The starting design is an 88-residue helical minibinder set against a YbaB/EbfC DNA-binding family protein from Allokutzneria.

Target sequence: MFEARIVEFEQLKRDIDEKLEQVQFMTAALASERFQAWSQKRNVQAVVNGNGELLDIIVAKGALRSAHPHLLGPEVVEAVSAARGLAGAENRRRLRNIVPTMVPDDEER

Starting binder: SSDDDEAKLEREIEAVFKNVPVLPEKYGRLNEKVAEAGGDGEKIAEAIKEYQREADAIIKTFDDPEAARALERLVQLNLAVVNILLKS

Modelled complex:
Amino acid sequence: MFEARIVEFEQLKRDIDEKLEQVQFMTAALASERFQAWSQKRNVQAVVNGNGELLDIIVAKGALRSAHPHLLGPEVVEAVSAARGLAGAENRRRLRNIVPTMVPDDEER
Amino acid sequence: SSDDDEAKLEREIEAVFKNVPVLPEKYGRLNEKVAEAGGDGEKIAEAIKEYQREADAIIKTFDDPEAARALERLVQLNLAVVNILLKS
Repeated sequence: MFEARIVEFEQLKRDIDEKLEQVQFMTAALASERFQAWSQKRNVQAVVNGNGELLDIIVAKGALRSAHPHLLGPEVVEAVSAARGLAGAENRRRLRNIVPTMVPDDEER
Repeated sequence: SSDDDEAKLEREIEAVFKNVPVLPEKYGRLNEKVAEAGGDGEKIAEAIKEYQREADAIIKTFDDPEAARALERLVQLNLAVVNILLKS
């Protein structure tokens, strides 16, 4: 009885450490990956990495010469939010493979 | 004396297994508070601090350093996951 509990305890320690290593590896891998999204009107594209860090903002050719350059600010916010949404979805997907019990369901909050 | 040491270690190991489900419950409450915060950084920080205080209080009840370390690593894992989810 007690010897079986010692084995279970050692397995628990190993399981925790393995999951920590997998999460650390995931984070390092995602830092070098890119996620890109356009605004709905497609005047602005944002590029973020897997940690949501903004790497680039690309304005479509001719958008500054169009009739509505004052509307590009909201499109930048929209594009960045969309790109971060893609990065977040990938983070959640990978975490569910590693530690499914620690990731809240997408649709409930 | 060696029987007393074995009994003490057994009680500590059993206490670890009792707290394994308790910490996930507190982690669940942390996630609920983070969701309710609606992006408010001060509320999120306070929720994380509360989780850390509750976990630390449990961990401090253990004399065996291996038992305490196991629970500390579980808390570290939970916080790593929350921090990743907060960045998205």

The binder meets the target with its first and third helices. In helix 1, Ile13 and Phe17 lie against target Arg5 and Phe9, while Tyr27 hydrogen-bonds to the backbone of target Met102. Helix 3 forms salt bridges with target Lys13 and Asp17, then presents Leu77, Val81, Ile84 and Leu85 to a largely hydrophobic surface. All structures and binding effects here come from computation rather than experiment. Each mutant is made from, and compared with, the current lead, initially the starting design.

## Alanine at position 10

Glu10→Ala, in helix 1, leaves predicted affinity about the same. Glutamate rests against target Phe2, and alanine keeps that contact, suggesting that the carboxylate adds little.

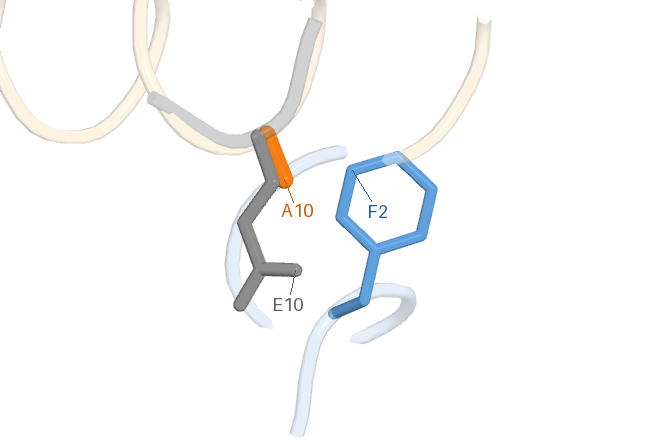
Glu10→Ala beside target Phe2, with the old side chain gray, the new one orange and the target blue. Each close-up shows one of several predicted models, with close polar atoms joined by dashes; the description keeps to bonds found in a majority of the models.

## Valine at position 10

Glu10→Val performs on a par with the current lead in silico. The branched side chain still meets target Phe2, although neighboring binder Ile13 loses its contact with that ring. Glutamate stays.

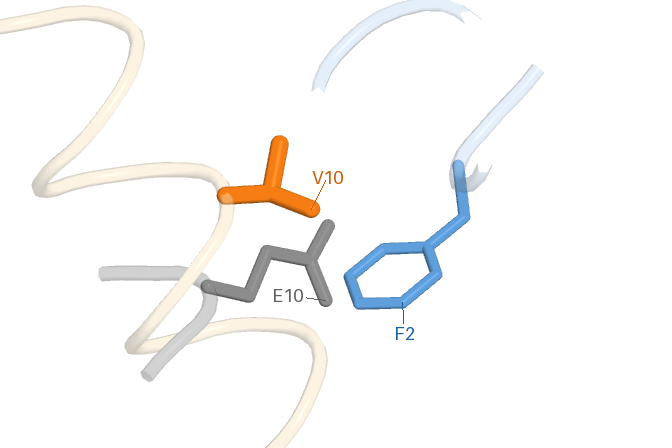
Glu10→Val beside target Phe2.

## Isoleucine at position 35

Ala35→Ile is predicted to have little effect on binding. This helix 1 alanine only grazes target Arg109, and isoleucine only grazes target Pro104. The position seems too peripheral for extra hydrophobic bulk to become usefully buried.

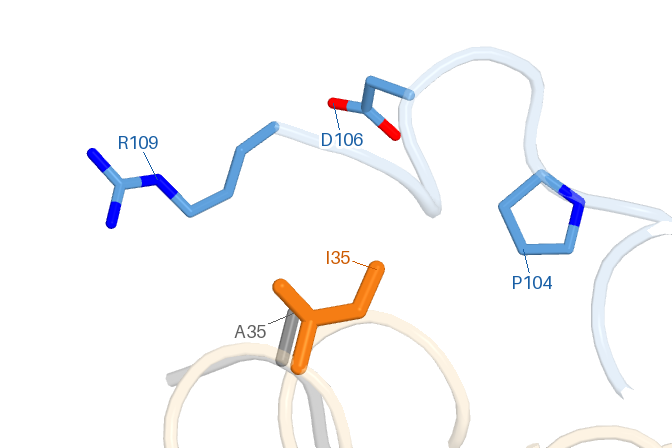
Ala35→Ile with target Pro104, Asp106 and Arg109.

## Threonine at position 31

With Asn31→Thr, also in helix 1, predicted affinity holds steady. Both small polar residues lean on target Pro104, so the edit preserves a contact without adding to it.

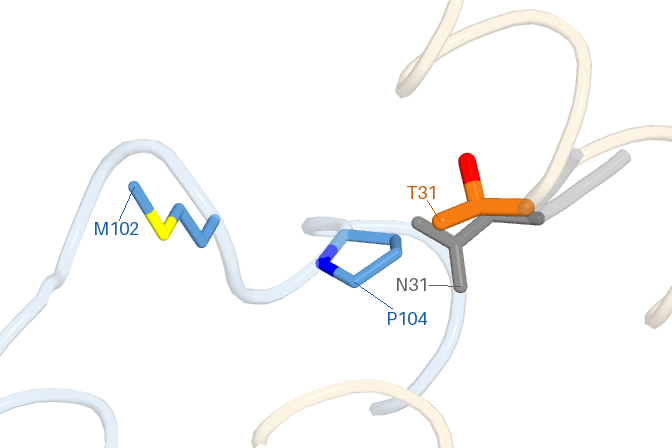
Asn31→Thr with target Met102 and Pro104.

## Alanine at position 81

Val81→Ala, in helix 3, is predicted neither to stabilize nor to destabilize the complex. Alanine still reaches target Leu95 and Met102, and binder Leu85 picks up target Val103, which may offset the lost bulk.

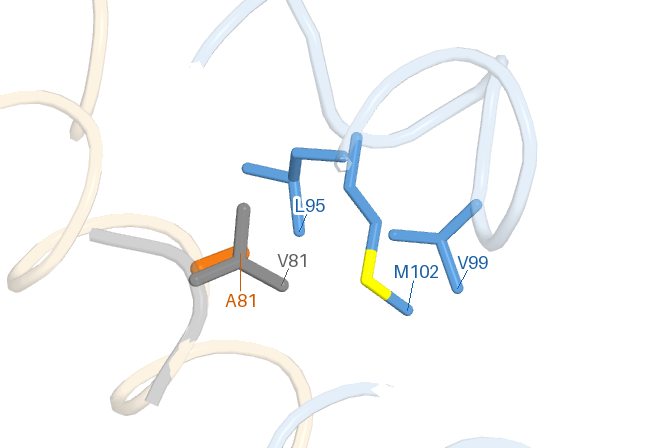
Val81→Ala with target Leu95, Val99 and Met102.

## Tyrosine at position 77

The Leu77→Tyr mutant roughly matches the current lead in silico. Leucine extends from helix 3 to target Lys19, Leu20 and Met102; tyrosine keeps the first two and exchanges Met102 for Val23. Elsewhere, binder Leu74 gains target Ile16, binder Val81 gains target Val23, and binder Lys87 hydrogen-bonds to target Asn51. The interface apparently adjusts to the aromatic ring without net benefit, and leucine is retained.

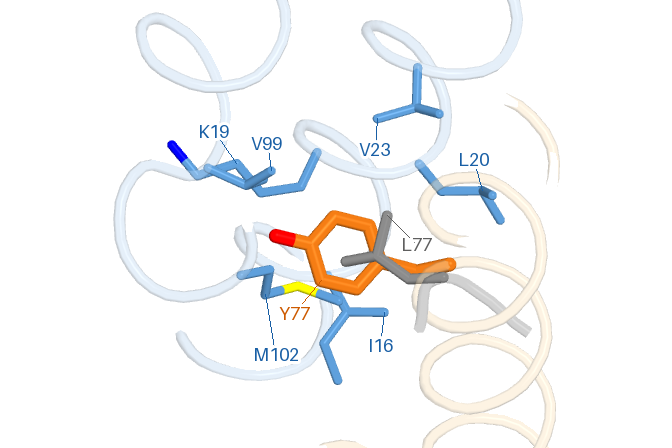
Leu77→Tyr with target Ile16, Lys19, Leu20, Val23, Val99 and Met102.

## Leucine at position 17

Phe17→Leu makes no appreciable difference to predicted binding. The ring spans target Arg5, Glu8 and Phe9, whereas leucine keeps only Glu8. A new contact between binder Val20 and target Leu12 may compensate.

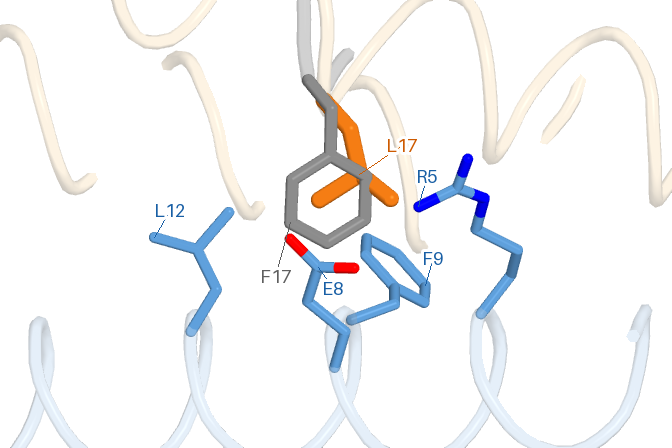
Phe17→Leu with target Arg5, Glu8, Phe9 and Leu12.

## Aspartate at position 77

Leu77→Asp is predicted to destabilize the complex severely and is discarded. The mutant has no reliably modelled binding arrangement, so its contacts cannot be read. Leucine, however, lies among target Leu20, Met102 and Lys19, a setting rich in nonpolar atoms. Burying a short, charged side chain there probably strips it of water at a cost that the nearby lysine cannot repay. Tyrosine, with its broad nonpolar face, would escape most of that penalty.

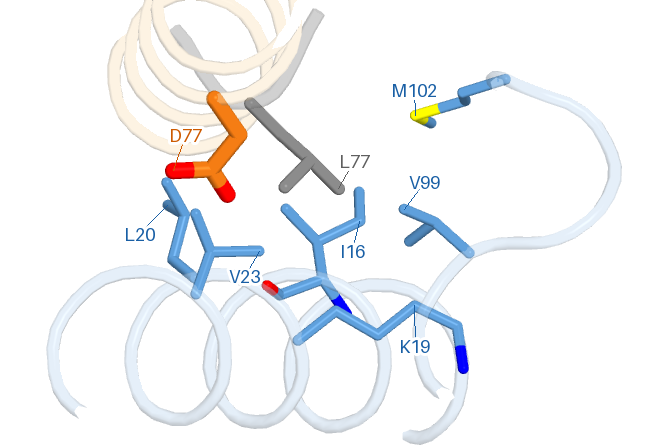
Leu77→Asp laid onto the earlier design's pose, with target Ile16, Lys19, Leu20, Val23, Val99 and Met102.

## Alanine at position 85

With Leu85→Ala, predicted affinity falls. Near the end of helix 3, leucine lies against target Arg92 and Leu95, while alanine makes no lasting contact. Binder Glu14 also loses its packing against target Arg5. A methyl group is probably too short to reach the target here, and leucine stays.

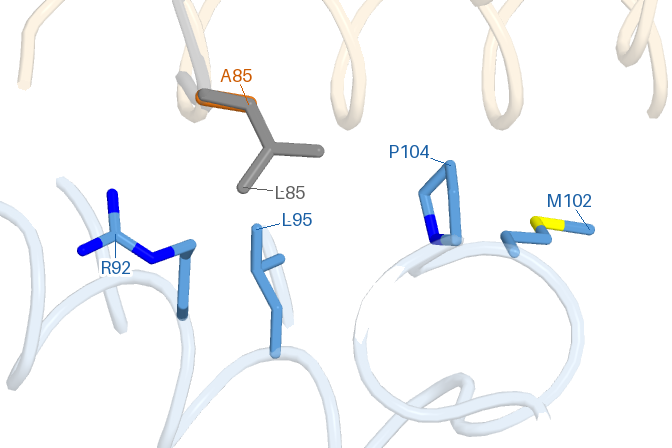
Leu85→Ala with target Arg92, Leu95, Met102 and Pro104.

## Alanine at position 31

Asn31→Ala leaves computed binding essentially unchanged. Alanine gives up the contact with target Pro104 that asparagine and threonine both make, so that contact appears dispensable.

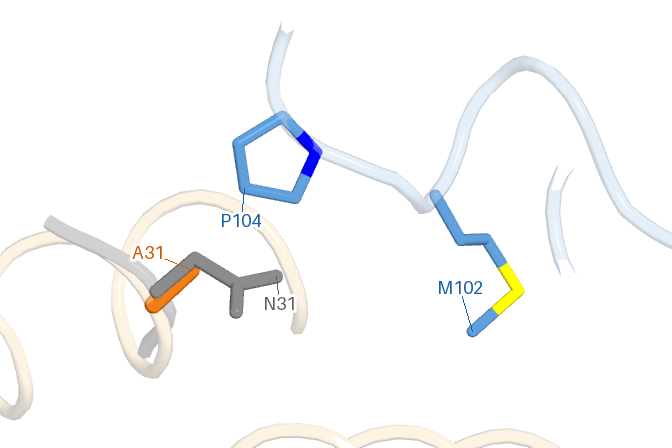
Asn31→Ala with target Met102 and Pro104.

## Arginine at position 10

Glu10→Arg neither outperforms nor underperforms the current lead in silico. Arginine meets target Phe2 as glutamate does. Since negative, neutral and positive residues fare alike, charge seems unimportant here.

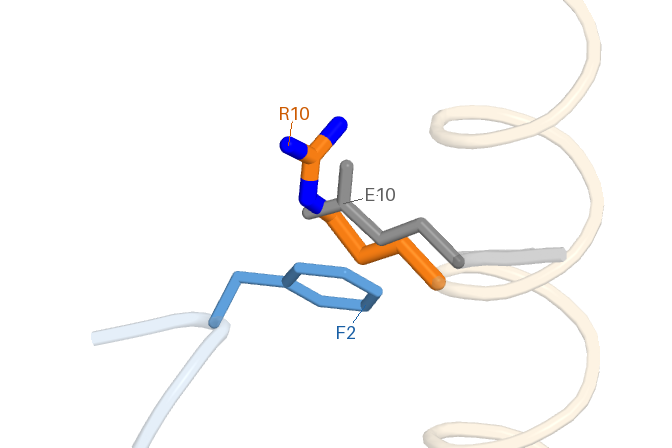
Glu10→Arg beside target Phe2.

## Isoleucine at position 85

Predicted affinity stays level with Leu85→Ile. Isoleucine leaves target Arg92 and Leu95 and settles against target Pro104. Set beside the alanine mutant, this suggests that the position needs enough hydrophobic bulk to reach the target, with some freedom in its partner. The starting design remains the current lead.

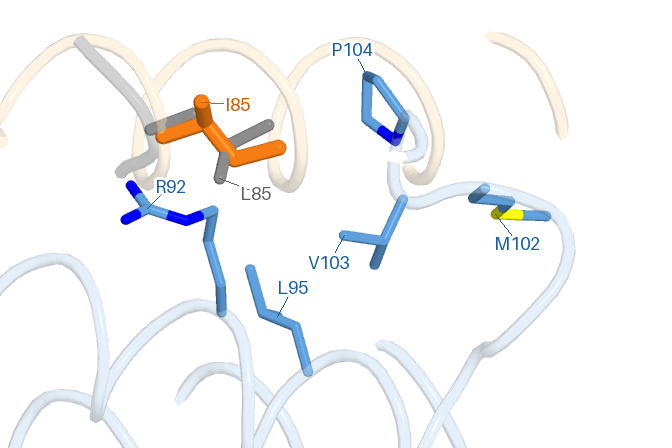
Leu85→Ile with target Arg92, Leu95, Met102, Val103 and Pro104.

## Lysine at position 73

Arg73→Lys is predicted to boost binding, and this mutant becomes the current lead. Lysine preserves both the salt bridge to target Asp17 and the packing against target Leu20. The differences lie farther along the chain: binder Leu77 and Val81 gain target Val23, and binder Lys87 gains target Leu30, while binder Ser88 leaves target Gly88. The slimmer cation may let helix 3 settle more snugly onto the hydrophobic surface.

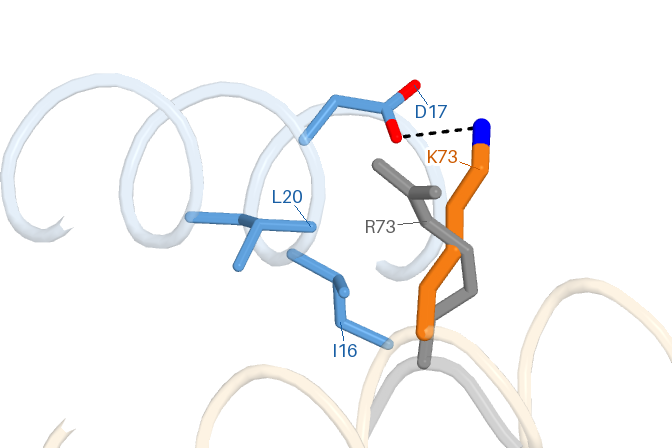
Arg73→Lys with target Ile16, Asp17 and Leu20.

## Valine at position 70

Added to the Lys73 design, Ala70→Val has a neutral predicted effect. In this background, alanine touches only target Lys13, and valine extends from helix 3 to target Phe9 and Leu12 as well. Binder Ile13 loses target Arg5, however, perhaps cancelling the gain. The edit is not kept.

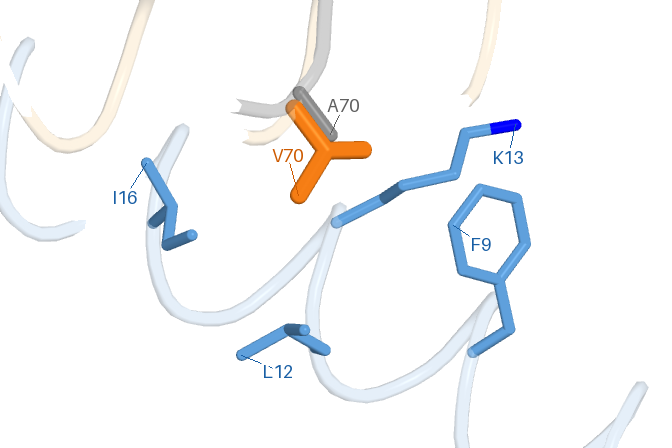
Ala70→Val with target Phe9, Leu12, Lys13 and Ile16.

## Serine at position 24

Pro24→Ser is predicted to stabilize the complex, and it joins Lys73 in the current lead. Neither residue makes a persistent contact with the target, so contacts do not explain the result. Proline cannot donate a backbone hydrogen bond, and replacing it might ease the geometry of helix 1, but this is conjecture.

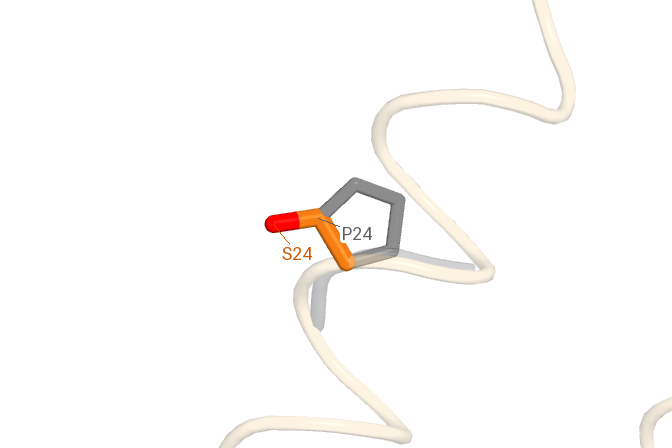
Pro24→Ser, with no target residue near enough to be drawn.

## Histidine at position 76

Gln76→His performs about as well as the current lead in silico and is not carried forward. The helix 3 glutamine rests on target Leu20, which histidine merely brushes. Loosening this contact seems to cost little, perhaps because binder Lys73 and Leu77 also cover that leucine.

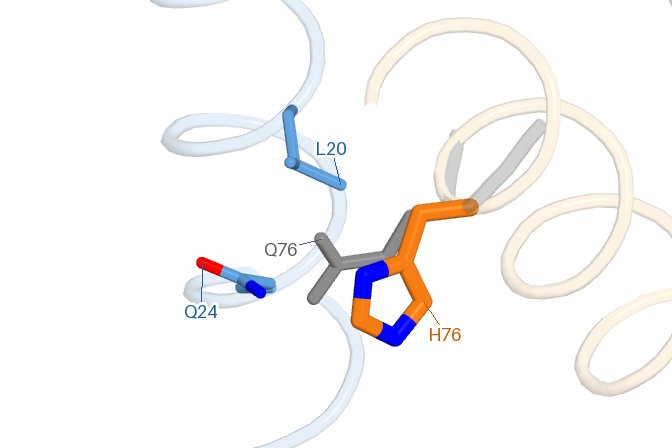
Gln76→His with target Leu20 and Gln24.

## The resulting design

The best design carries Arg73→Lys and Pro24→Ser, and it outperforms the starting design in silico by a wide margin, with a confidently predicted interface.

Final binder: SSDDDEAKLEREIEAVFKNVPVLSEKYGRLNEKVAEAGGDGEKIAEAIKEYQREADAIIKTFDDPEAARALEKLVQLNLAVVNILLKS

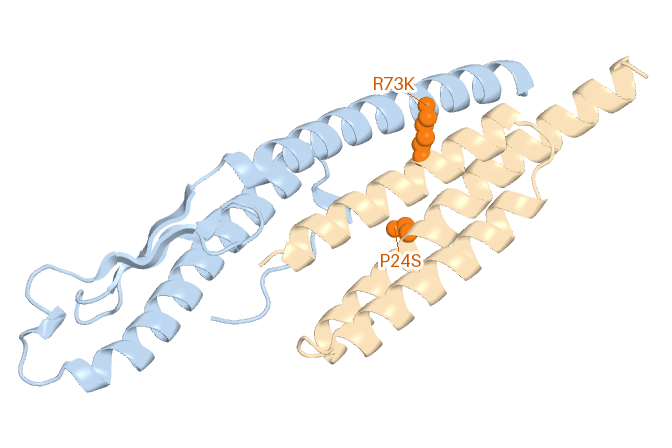
The whole final complex, with the target pale blue, the binder pale orange and the Pro24→Ser and Arg73→Lys side chains as orange spheres.

The predictions favor a binder that lays a hydrophobic stripe along target Leu20, Val23, Leu95 and Met102. Binder position 77 suits a large, mostly nonpolar residue such as leucine or tyrosine, and position 85 suits leucine or isoleucine, while position 81 tolerates alanine. At position 73, opposite target Asp17, lysine is favored over arginine. Away from the interface, serine is favored over proline at position 24.

Helix 1 covers target Phe2 and Phe9 with nonpolar side chains, and either phenylalanine or leucine serves at binder position 17. The modelled salt bridges from binder Glu14 and Glu66 to target Arg5 and Lys13 persist, as does the hydrogen bond from binder Tyr27, although no mutant tests them directly. Binder positions 10, 31, 35, 70 and 76 accept the edits tried without predicted gain. The changes to avoid, each predicted to diminish binding, are trimming position 85 to alanine and, above all, placing a short acidic side chain at position 77.